Q: What is the starting design, and how does it sit?

A: It is an antibody Fv against tetratricopeptide repeat protein 9C, from jawed vertebrates. All structures here are predicted, and each effect is a computed judgment of the interface, not a measurement.

Q: The target sequence is: MEPVNYERVREYSQKVLERQPNNAKALYRAGVAFFHLQDYDQARHYLLAAINRQPKDANVRRYLQLTQSELSSYHRKEKQLYLGMFG

The starting Fv is: VH: EVQLVESGGGLVQPGGSLRLSCAASGFTFYNSLMNWVRQAPGKGLEWVSYILDVVDSTYYADSVKGRFTISRDNAKNSLYLQMNSLRAEDTAVYYCAREDHTVPRGIVYNVRMYWGQGTLVTVSS VL: DIVMTQSPLSLPVTPGEPASISCRSSQSNRRRKRNKWLDWYLQKPGQSPQLLIYLVSNRASGVPDRFSGSGSGTDFTLKISRVEAEDVGVYYCMQLRGPLTFGQGTRLEIK

Co-folded model of the target and the binder:
Amino acid sequence: MEPVNYERVREYSQKVLERQPNNAKALYRAGVAFFHLQDYDQARHYLLAAINRQPKDANVRRYLQLTQSELSSYHRKEKQLYLGMFG
Amino acid sequence: EVQLVESGGGLVQPGGSLRLSCAASGFTFYNSLMNWVRQAPGKGLEWVSYILDVVDSTYYADSVKGRFTISRDNAKNSLYLQMNSLRAEDTAVYYCAREDHTVPRGIVYNVRMYWGQGTLVTVSS
Amino acid sequence: DIVMTQSPLSLPVTPGEPASISCRSSQSNRRRKRNKWLDWYLQKPGQSPQLLIYLVSNRASGVPDRFSGSGSGTDFTLKISRVEAEDVGVYYCMQLRGPLTFGQGTRLEIK
Repeated sequence: MEPVNYERVREYSQKVLERQPNNAKALYRAGVAFFHLQDYDQARHYLLAAINRQPKDANVRRYLQLTQSELSSYHRKEKQLYLGMFG
Repeated sequence: EVQLVESGGGLVQPGGSLRLSCAASGFTFYNSLMNWVRQAPGKGLEWVSYILDVVDSTYYADSVKGRFTISRDNAKNSLYLQMNSLRAEDTAVYYCAREDHTVPRGIVYNVRMYWGQGTLVTVSS
Repeated sequence: DIVMTQSPLSLPVTPGEPASISCRSSQSNRRRKRNKWLDWYLQKPGQSPQLLIYLVSNRASGVPDRFSGSGSGTDFTLKISRVEAEDVGVYYCMQLRGPLTFGQGTRLEIK
């Protein structure tokens, strides 16, 4: 079974958003696609836009939480590389 | 129309506490990303904290961690900043700010900041 | 976290002449991806900050075309082709990755 092609998911979702910029499902799908492409800043942006439209949606909330966690982990790892050297 | 009105500023001694409030109207408050940003007299803007309640996410600038607590009351459309163990360097105008993430037509990403007028906090003996 | 450094911090300008303000983000930001999440704000005397430029180069609604933004990577520039008296204030660059991060501000004044 082929894995999900998240670049295509992003592309299709963005095409929907050209015509329907407030489409909550397309915002969510774009956010999820960016998350799996490891672009957490873009994922956060789309998921924040999606949550404004569907604030109680469990899937949007879950992915936004995952995205926030990845951003926090990234910043901590980056700080450790800066401070340290290896012991 | 988006309106943000800060209150609760004043004069307080070092080591003291103060609670700021921000009354919000003109938008759906409970799902909004809300920030506090401060500006010391004659100095630049410094981000202080944000809250995104729908995912229980709060973050603080290193300079205020452990001393300041951001919170909100969605029933009252109000944002708060509890400031404890205040120091002279906390003297500033404190702005309440809404961070609104949108995707306008043409898929150009946009973040719009809406600002209140600010409330002055002075920490001095 | 990200540090934003503006230059110059003080910018006296003769009316009608151009102005240029630089903003540079820290090395931490350089290690991941090109950072296009950069806005410019103007804080006029006695007012709250107002958006001028978003996403590096897009003018906000109502902003005159004498204002332009450019840059990529870690280096960004705001230009004013001809400064007018109404342009007086403090200009800030702001990064939108994670928490908001501001430059120190550039105070533009008329000579």

Which parts meet?

A: Numbering runs sequentially along each chain; H: and L: mark the binder's heavy and light chains, and unprefixed residues are the target's. The site is mostly helical. CDR-H1 lies by Asn52 and Pro55, CDR-H2 covers Leu48, Ile51 and the stretch from Arg61 to Ser72, and CDR-H3 gathers around His45 and Tyr46. The light chain reaches Asp41, Gln42 and Tyr74.

Q: What comes of methionine in place of both H:Leu52, which packs on Leu48, and H:Ile107, which packs on Gln14?

A: The predicted effect is strongly negative, and no reliable pose emerges. Flexible methionines may fit less snugly than branched side chains, but either replacement could be responsible.

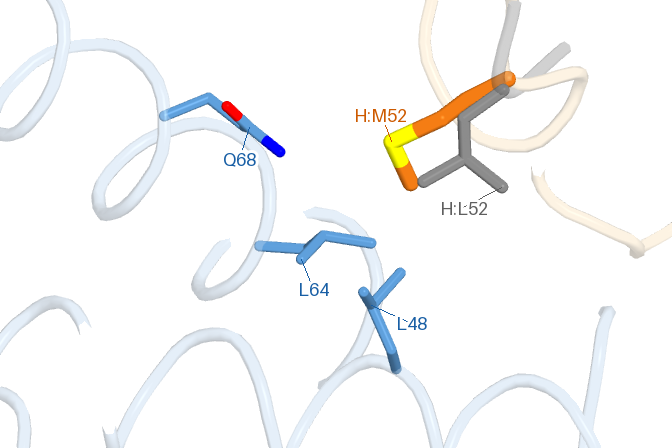
Methionine in place of H:Leu52 near Leu48, Leu64 and Gln68, with the old side chain gray, the new one orange and target residues blue. These views use one predicted model apiece and draw its polar contacts as dashes; the discussion ignores those that don't recur across predictions.

Q: And methionine in place of H:Tyr50, which grazes Arg44 and Gln68, with glutamine in place of L:Arg97, which forms a salt bridge with Asp41?

A: The calculation heavily disfavors this mutant and cannot place it confidently. Losing the charge opposite Asp41 is a plausible cause, though the tyrosine goes too.

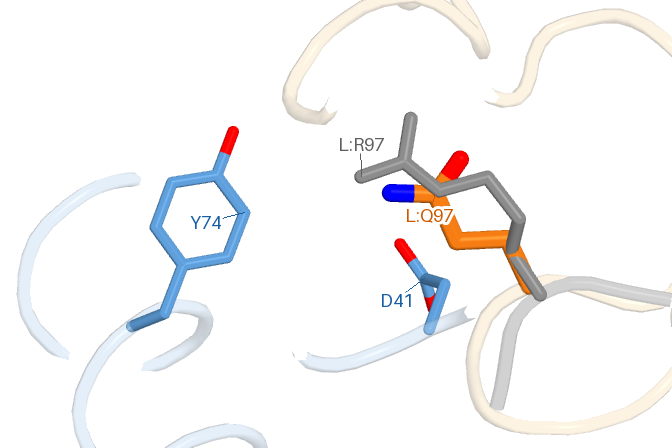
Glutamine in place of L:Arg97, overlaid on the earlier pose, with Asp41 and Tyr74.

Q: H:Val55 rests against Arg61, Leu64 and Gln65. What about isoleucine in its place?

A: The modelled interface improves, making this the running best. Isoleucine keeps the same partners, and its extra carbon probably fills the nonpolar space between them better. A few contacts elsewhere lapse, including a hydrogen bond from H:Thr102's backbone to His45.

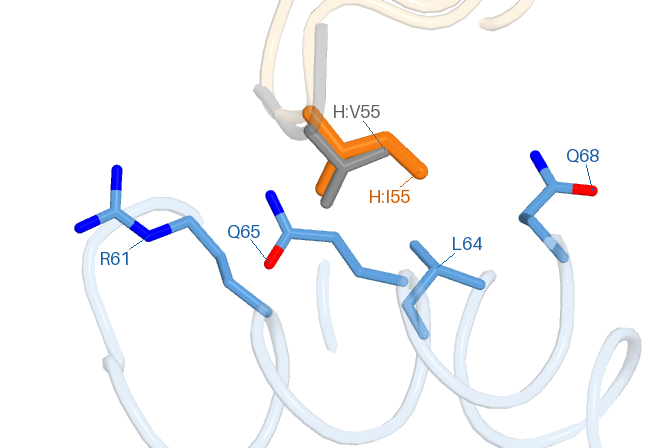
Isoleucine in place of H:Val55, with Arg61, Leu64, Gln65 and Gln68.

Q: Take valine in place of H:Leu33, arginine in place of H:Tyr59 and glycine in place of H:Val103. Here the leucine brushes Arg44 and Leu48, the tyrosine brushes Gln68 and Ser72, and the valine has no steady partner.

A: Together they are predicted to impair binding severely, leaving the pose uncertain. Such light contacts do not explain the loss; the residues may help shape the loops.

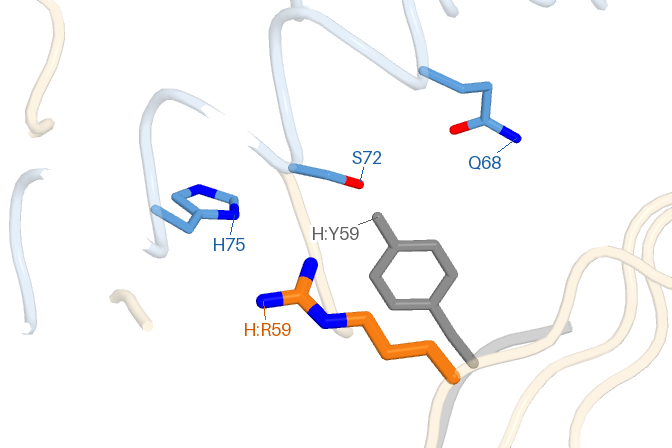
Arginine in place of H:Tyr59, overlaid on the earlier pose, with Gln68, Ser72 and His75.

Q: What about serine in place of both H:Asn31 and H:His101? The asparagine hydrogen-bonds to Asn52, while the histidine bonds to His45 and packs against it and Leu48.

A: The modelled interaction gets much weaker, with no dependable pose. Serine is probably too small to stand in for the histidine ring, but the two replacements cannot be separated here.

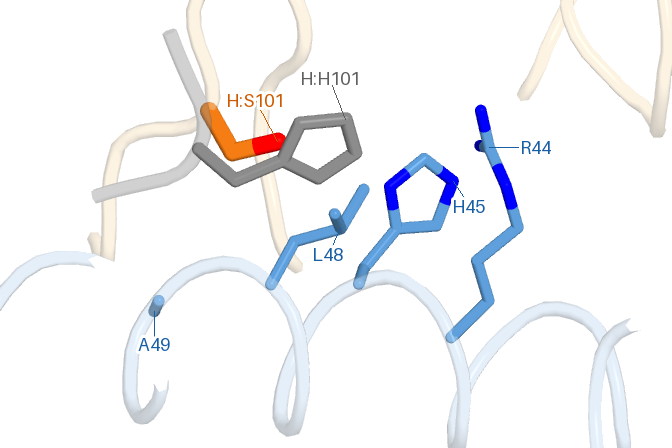
Serine in place of H:His101, with Arg44, His45, Leu48 and Ala49.

Q: H:Asp100 has no lasting target contact in the running best. How does tyrosine in its place fare?

A: The predicted effect is negative. Tyrosine packs on Asn52 and hydrogen-bonds to Arg53, but the pose shifts, breaking H:Glu99's salt bridge with Arg44 and H:Tyr109's packing on Tyr46. Accommodating the ring seems to cost more than it earns.

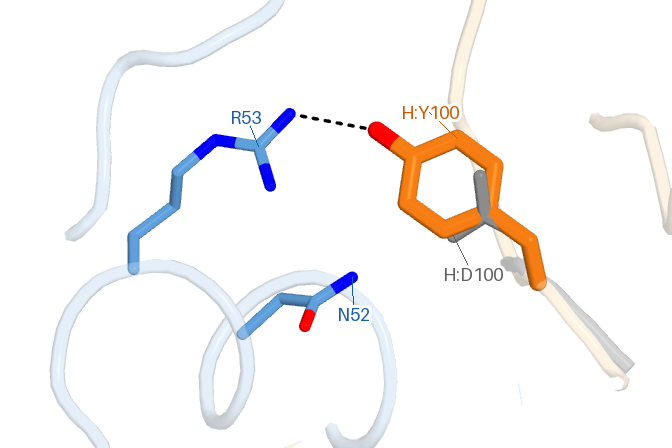
Tyrosine in place of H:Asp100, with Asn52 and Arg53.

Q: Suppose methionine in place of H:Leu52, now just touching Leu48, Leu64 and Gln68, comes with isoleucine in place of H:Pro104, which skims Pro21?

A: The modelled interface deteriorates sharply, and no trustworthy pose remains. A second loss with this methionine casts suspicion on it, although removing proline could also loosen CDR-H3.

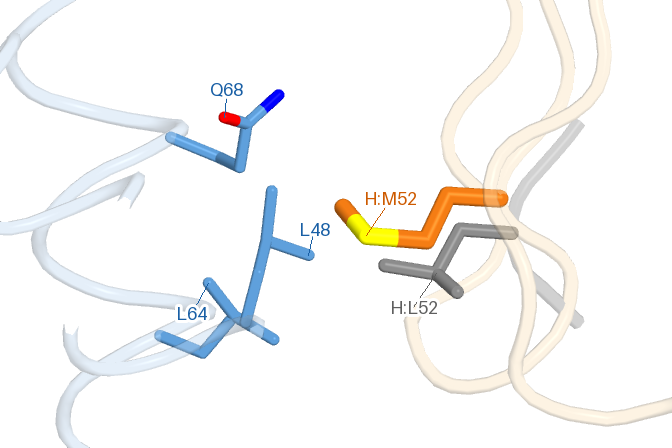
Methionine in place of H:Leu52, with Leu48, Leu64 and Gln68.

Q: And proline in place of H:Tyr50, which hydrogen-bonds to Gln68, plus glycine in place of H:Pro104, beside Pro21?

A: This pair is strongly disfavored by the calculation, which settles on no clear pose. Proline lacks tyrosine's hydroxyl and may distort the strand, while glycine may make CDR-H3 too mobile.

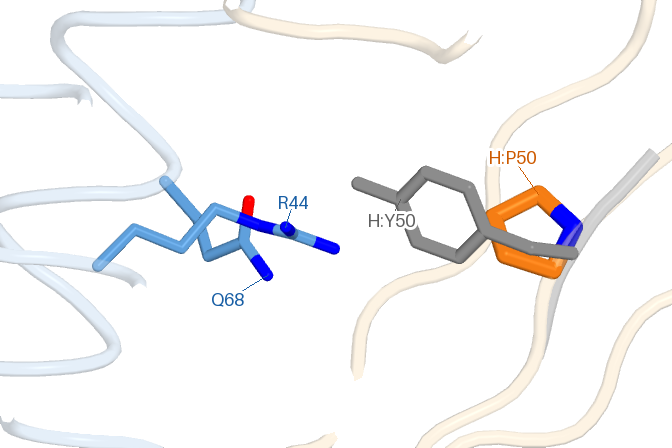
Proline in place of H:Tyr50, with Arg44 and Gln68.

Q: H:Val108 lightly touches Tyr46, and H:Tyr109 packs on His45 and Tyr46. What of serine in place of the valine and arginine in place of the tyrosine?

A: Predicted binding is greatly impaired, and the placement becomes unreliable. These target rings probably prefer an aromatic, nonpolar neighbor to polar and charged ones.

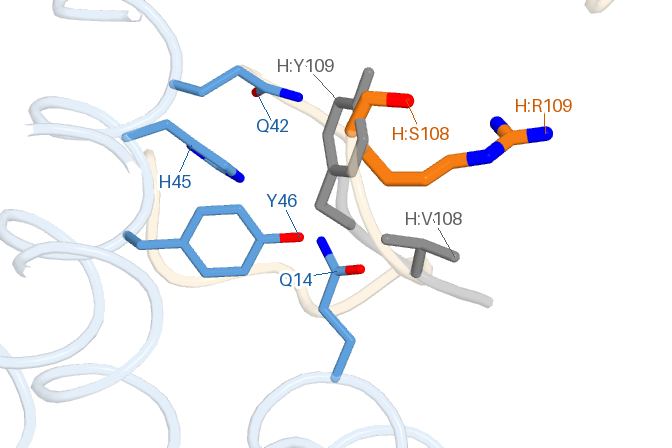
Arginine in place of H:Tyr109 and serine in place of H:Val108, with Gln14, Gln42, His45 and Tyr46.

Q: What does phenylalanine do in place of L:Gly98, which makes only glancing contact with Asp41 and Arg44?

A: The modelled interaction gets stronger, and this mutant becomes the running best. The new residue packs on Leu71, and its backbone hydrogen-bonds to Asp41. Elsewhere, H:Tyr109 gains packing on Ala49. The ring likely covers hydrophobic surface that glycine left bare.

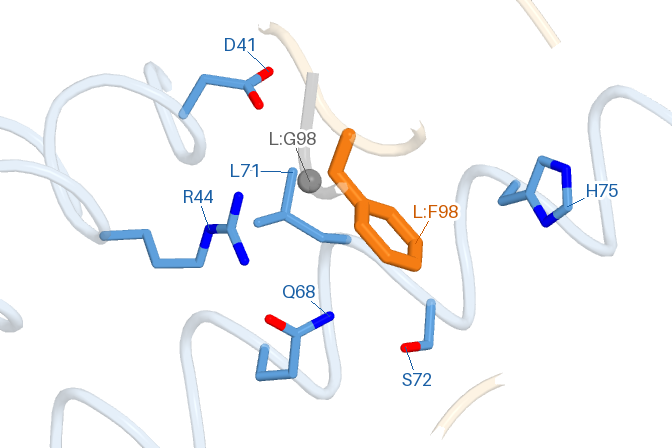
Phenylalanine in place of L:Gly98, with Asp41, Arg44, Gln68, Leu71, Ser72 and His75.

Q: Consider serine in place of H:Asn31, isoleucine in place of H:Leu52 and asparagine in place of L:Lys33. The first now grazes Asn52, the second packs on Leu48, and the lysine has no regular partner.

A: The calculation favors the combination, so all three carry forward. In a shifted pose, serine hydrogen-bonds to Asn52 and packs on Pro55, isoleucine meets Gln68, and asparagine brushes Asp39 and Gln42. A better overall fit may explain it, with no single replacement earning the credit. Serine's acceptability here suggests that its earlier pairing suffered mainly from losing H:His101.

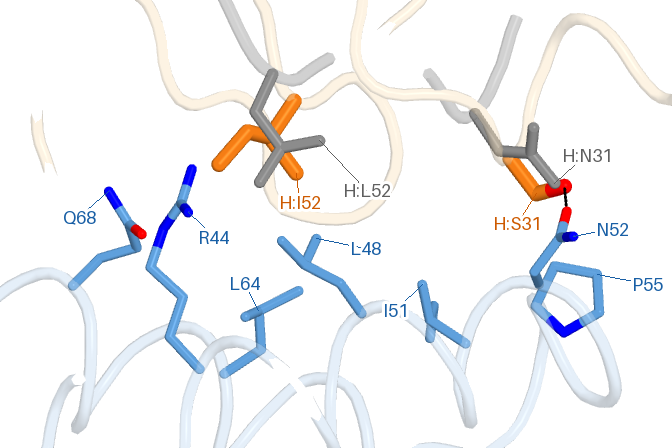
Isoleucine in place of H:Leu52 and serine in place of H:Asn31, with Arg44, Leu48, Ile51, Asn52, Pro55, Leu64 and Gln68.

Q: How about glycine in place of H:Arg105, at the edge of Leu17 and Glu18, with tyrosine in place of L:Trp37, which lies against Asp41 and Gln42?

A: The modelled interface deteriorates. Glycine makes no steady contact. Tyrosine keeps both partners and adds a hydrogen bond to Gln42, but L:Arg34 loses its salt bridge with Asp41. That loss, or a looser CDR-H3, may outweigh the new bond.

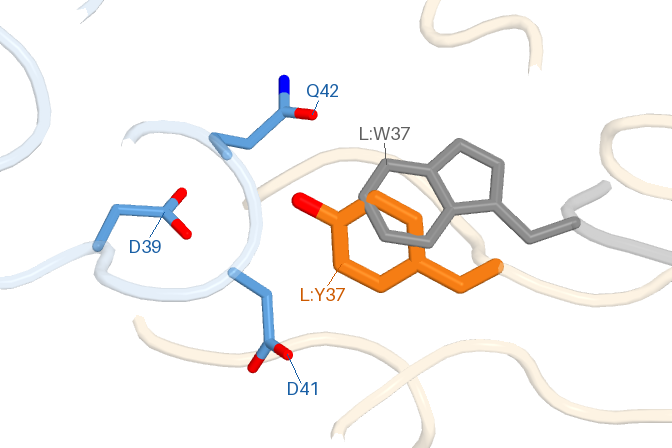
Tyrosine in place of L:Trp37, with Asp39, Asp41 and Gln42.

Q: H:Ile107 packs on Gln14, while L:Phe98 packs on Arg44 and Leu71 and bonds through its backbone to Asp41. What about leucine in place of the isoleucine and glutamine in place of the phenylalanine?

A: This mutant is predicted to impair binding. The pose moves, and leucine meets Glu18 instead. Glutamine still touches Arg44 and Leu71 and hydrogen-bonds to Arg44, but the bond to Asp41 goes. A polar amide probably suits Leu71 less well than a ring, though the leucine may contribute.

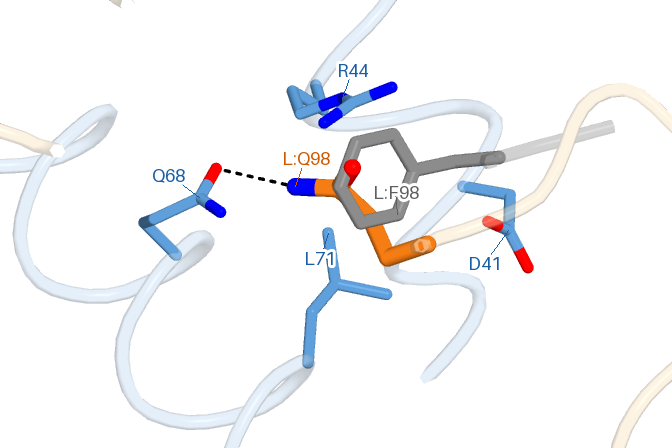
Glutamine in place of L:Phe98, with Asp41, Arg44, Gln68 and Leu71.

Q: And valine in place of H:Ser31, which bonds to Asn52 and touches Pro55, with leucine in place of L:Pro99, which has no stable contact?

A: The predicted effect is positive, and both join the running best. Valine gives up the hydrogen bond and packs on Asn52 and Pro55, while leucine reaches His75. Added nonpolar coverage at either spot could explain the gain, which comes despite H:Val103 leaving Leu27 and Tyr46.

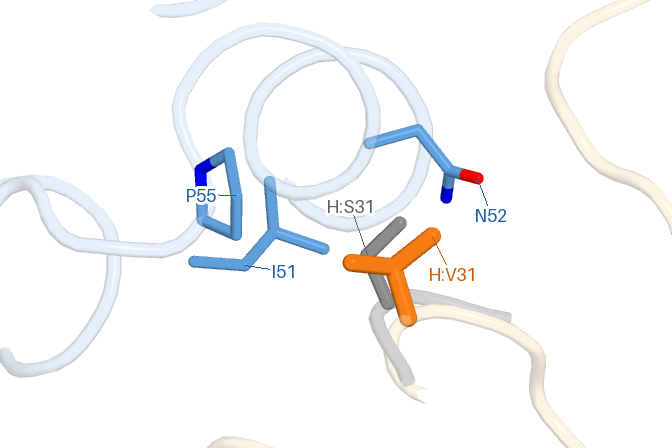
Valine in place of H:Ser31, with Ile51, Asn52 and Pro55.

Q: What happens with glutamine in place of H:Ile55, which sits against Arg61, Leu64 and Gln65?

A: The modelled interaction gets weaker. Glutamine retains only Gln65, and although neighbors pick up Leu64, H:Val54 loses Ile51. Like the earlier step from valine, this suggests the spot rewards hydrophobic bulk.

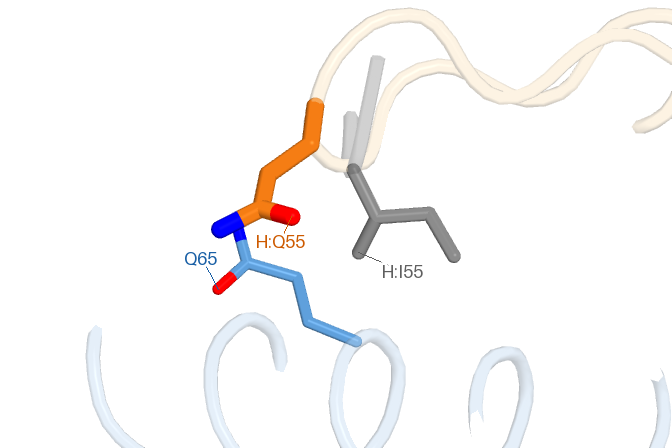
Glutamine in place of H:Ile55 beside Gln65, with the old binder overlaid on the new pose.

Q: And serine in place of L:Arg32, which hydrogen-bonds to the backbone of Gln38 and packs on Gln38 and Asp39?

A: The predicted effect is essentially neutral, and the running best stands. Serine makes no steady contact, so the arginine's interactions, perhaps exposed to solvent, appear to add little.

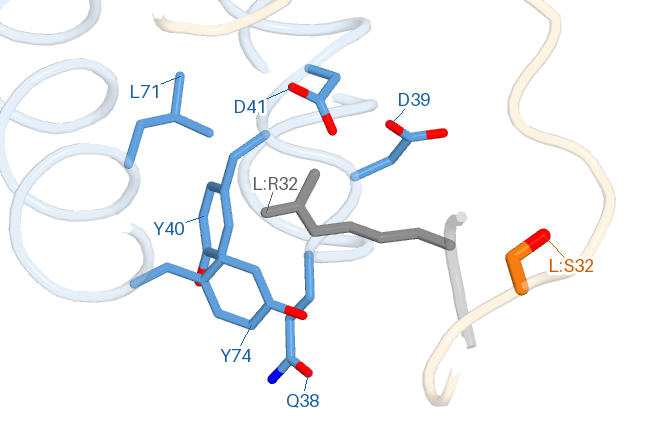
Serine in place of L:Arg32, with Gln38, Asp39, Tyr40, Asp41, Leu71 and Tyr74.

Q: Which design is best overall?

A: The one carrying H:Val31, H:Ile52, H:Ile55, L:Asn33, L:Phe98 and L:Leu99. Its interface is confidently modelled and predicted to be far better than the starting one.

Its sequence is: VH: EVQLVESGGGLVQPGGSLRLSCAASGFTFYVSLMNWVRQAPGKGLEWVSYIIDVIDSTYYADSVKGRFTISRDNAKNSLYLQMNSLRAEDTAVYYCAREDHTVPRGIVYNVRMYWGQGTLVTVSS VL: DIVMTQSPLSLPVTPGEPASISCRSSQSNRRRNRNKWLDWYLQKPGQSPQLLIYLVSNRASGVPDRFSGSGSGTDFTLKISRVEAEDVGVYYCMQLRFLLTFGQGTRLEIK

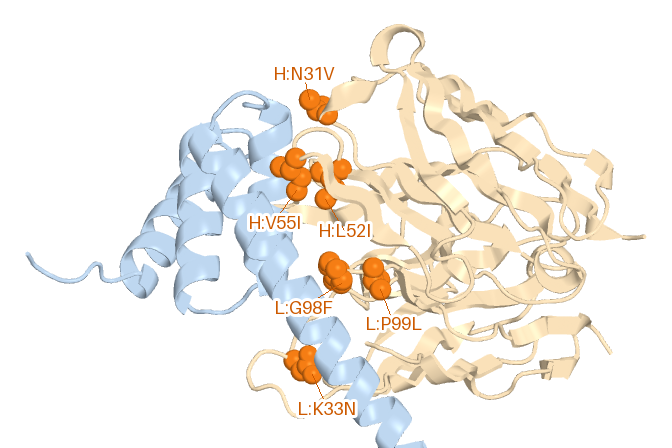
The final complex, with the target pale blue, the binder pale orange and side chains that differ from the start as orange spheres.

Q: What does this target want from a binder?

A: The predictions favor hydrophobic coverage of its helices. The clearest evidence supports isoleucine at H:55, against Arg61, Leu64 and Gln65, and phenylalanine at L:98, against Leu71 and its neighbors. Branched nonpolar residues also appear suitable at H:31 by Pro55, H:52 by Leu48 and L:99 by His75, though each arrived alongside other replacements.

The modelled center rests on the rings of H:His101 and H:Tyr109 around His45, hydrogen bonds from H:Tyr50 to Arg44 and Gln68, and salt bridges from L:Arg97 to Asp41 and H:Glu99 to Arg44. Keeping these looks prudent, whereas L:Arg32 seems dispensable.

The calculation disfavors glutamine at H:55 and tyrosine at H:100. On less direct evidence, it also argues against methionine at H:52, glutamine at L:98 and removing H:Pro104. An extra hydrogen bond is not expected to help when it costs established packing or a salt bridge.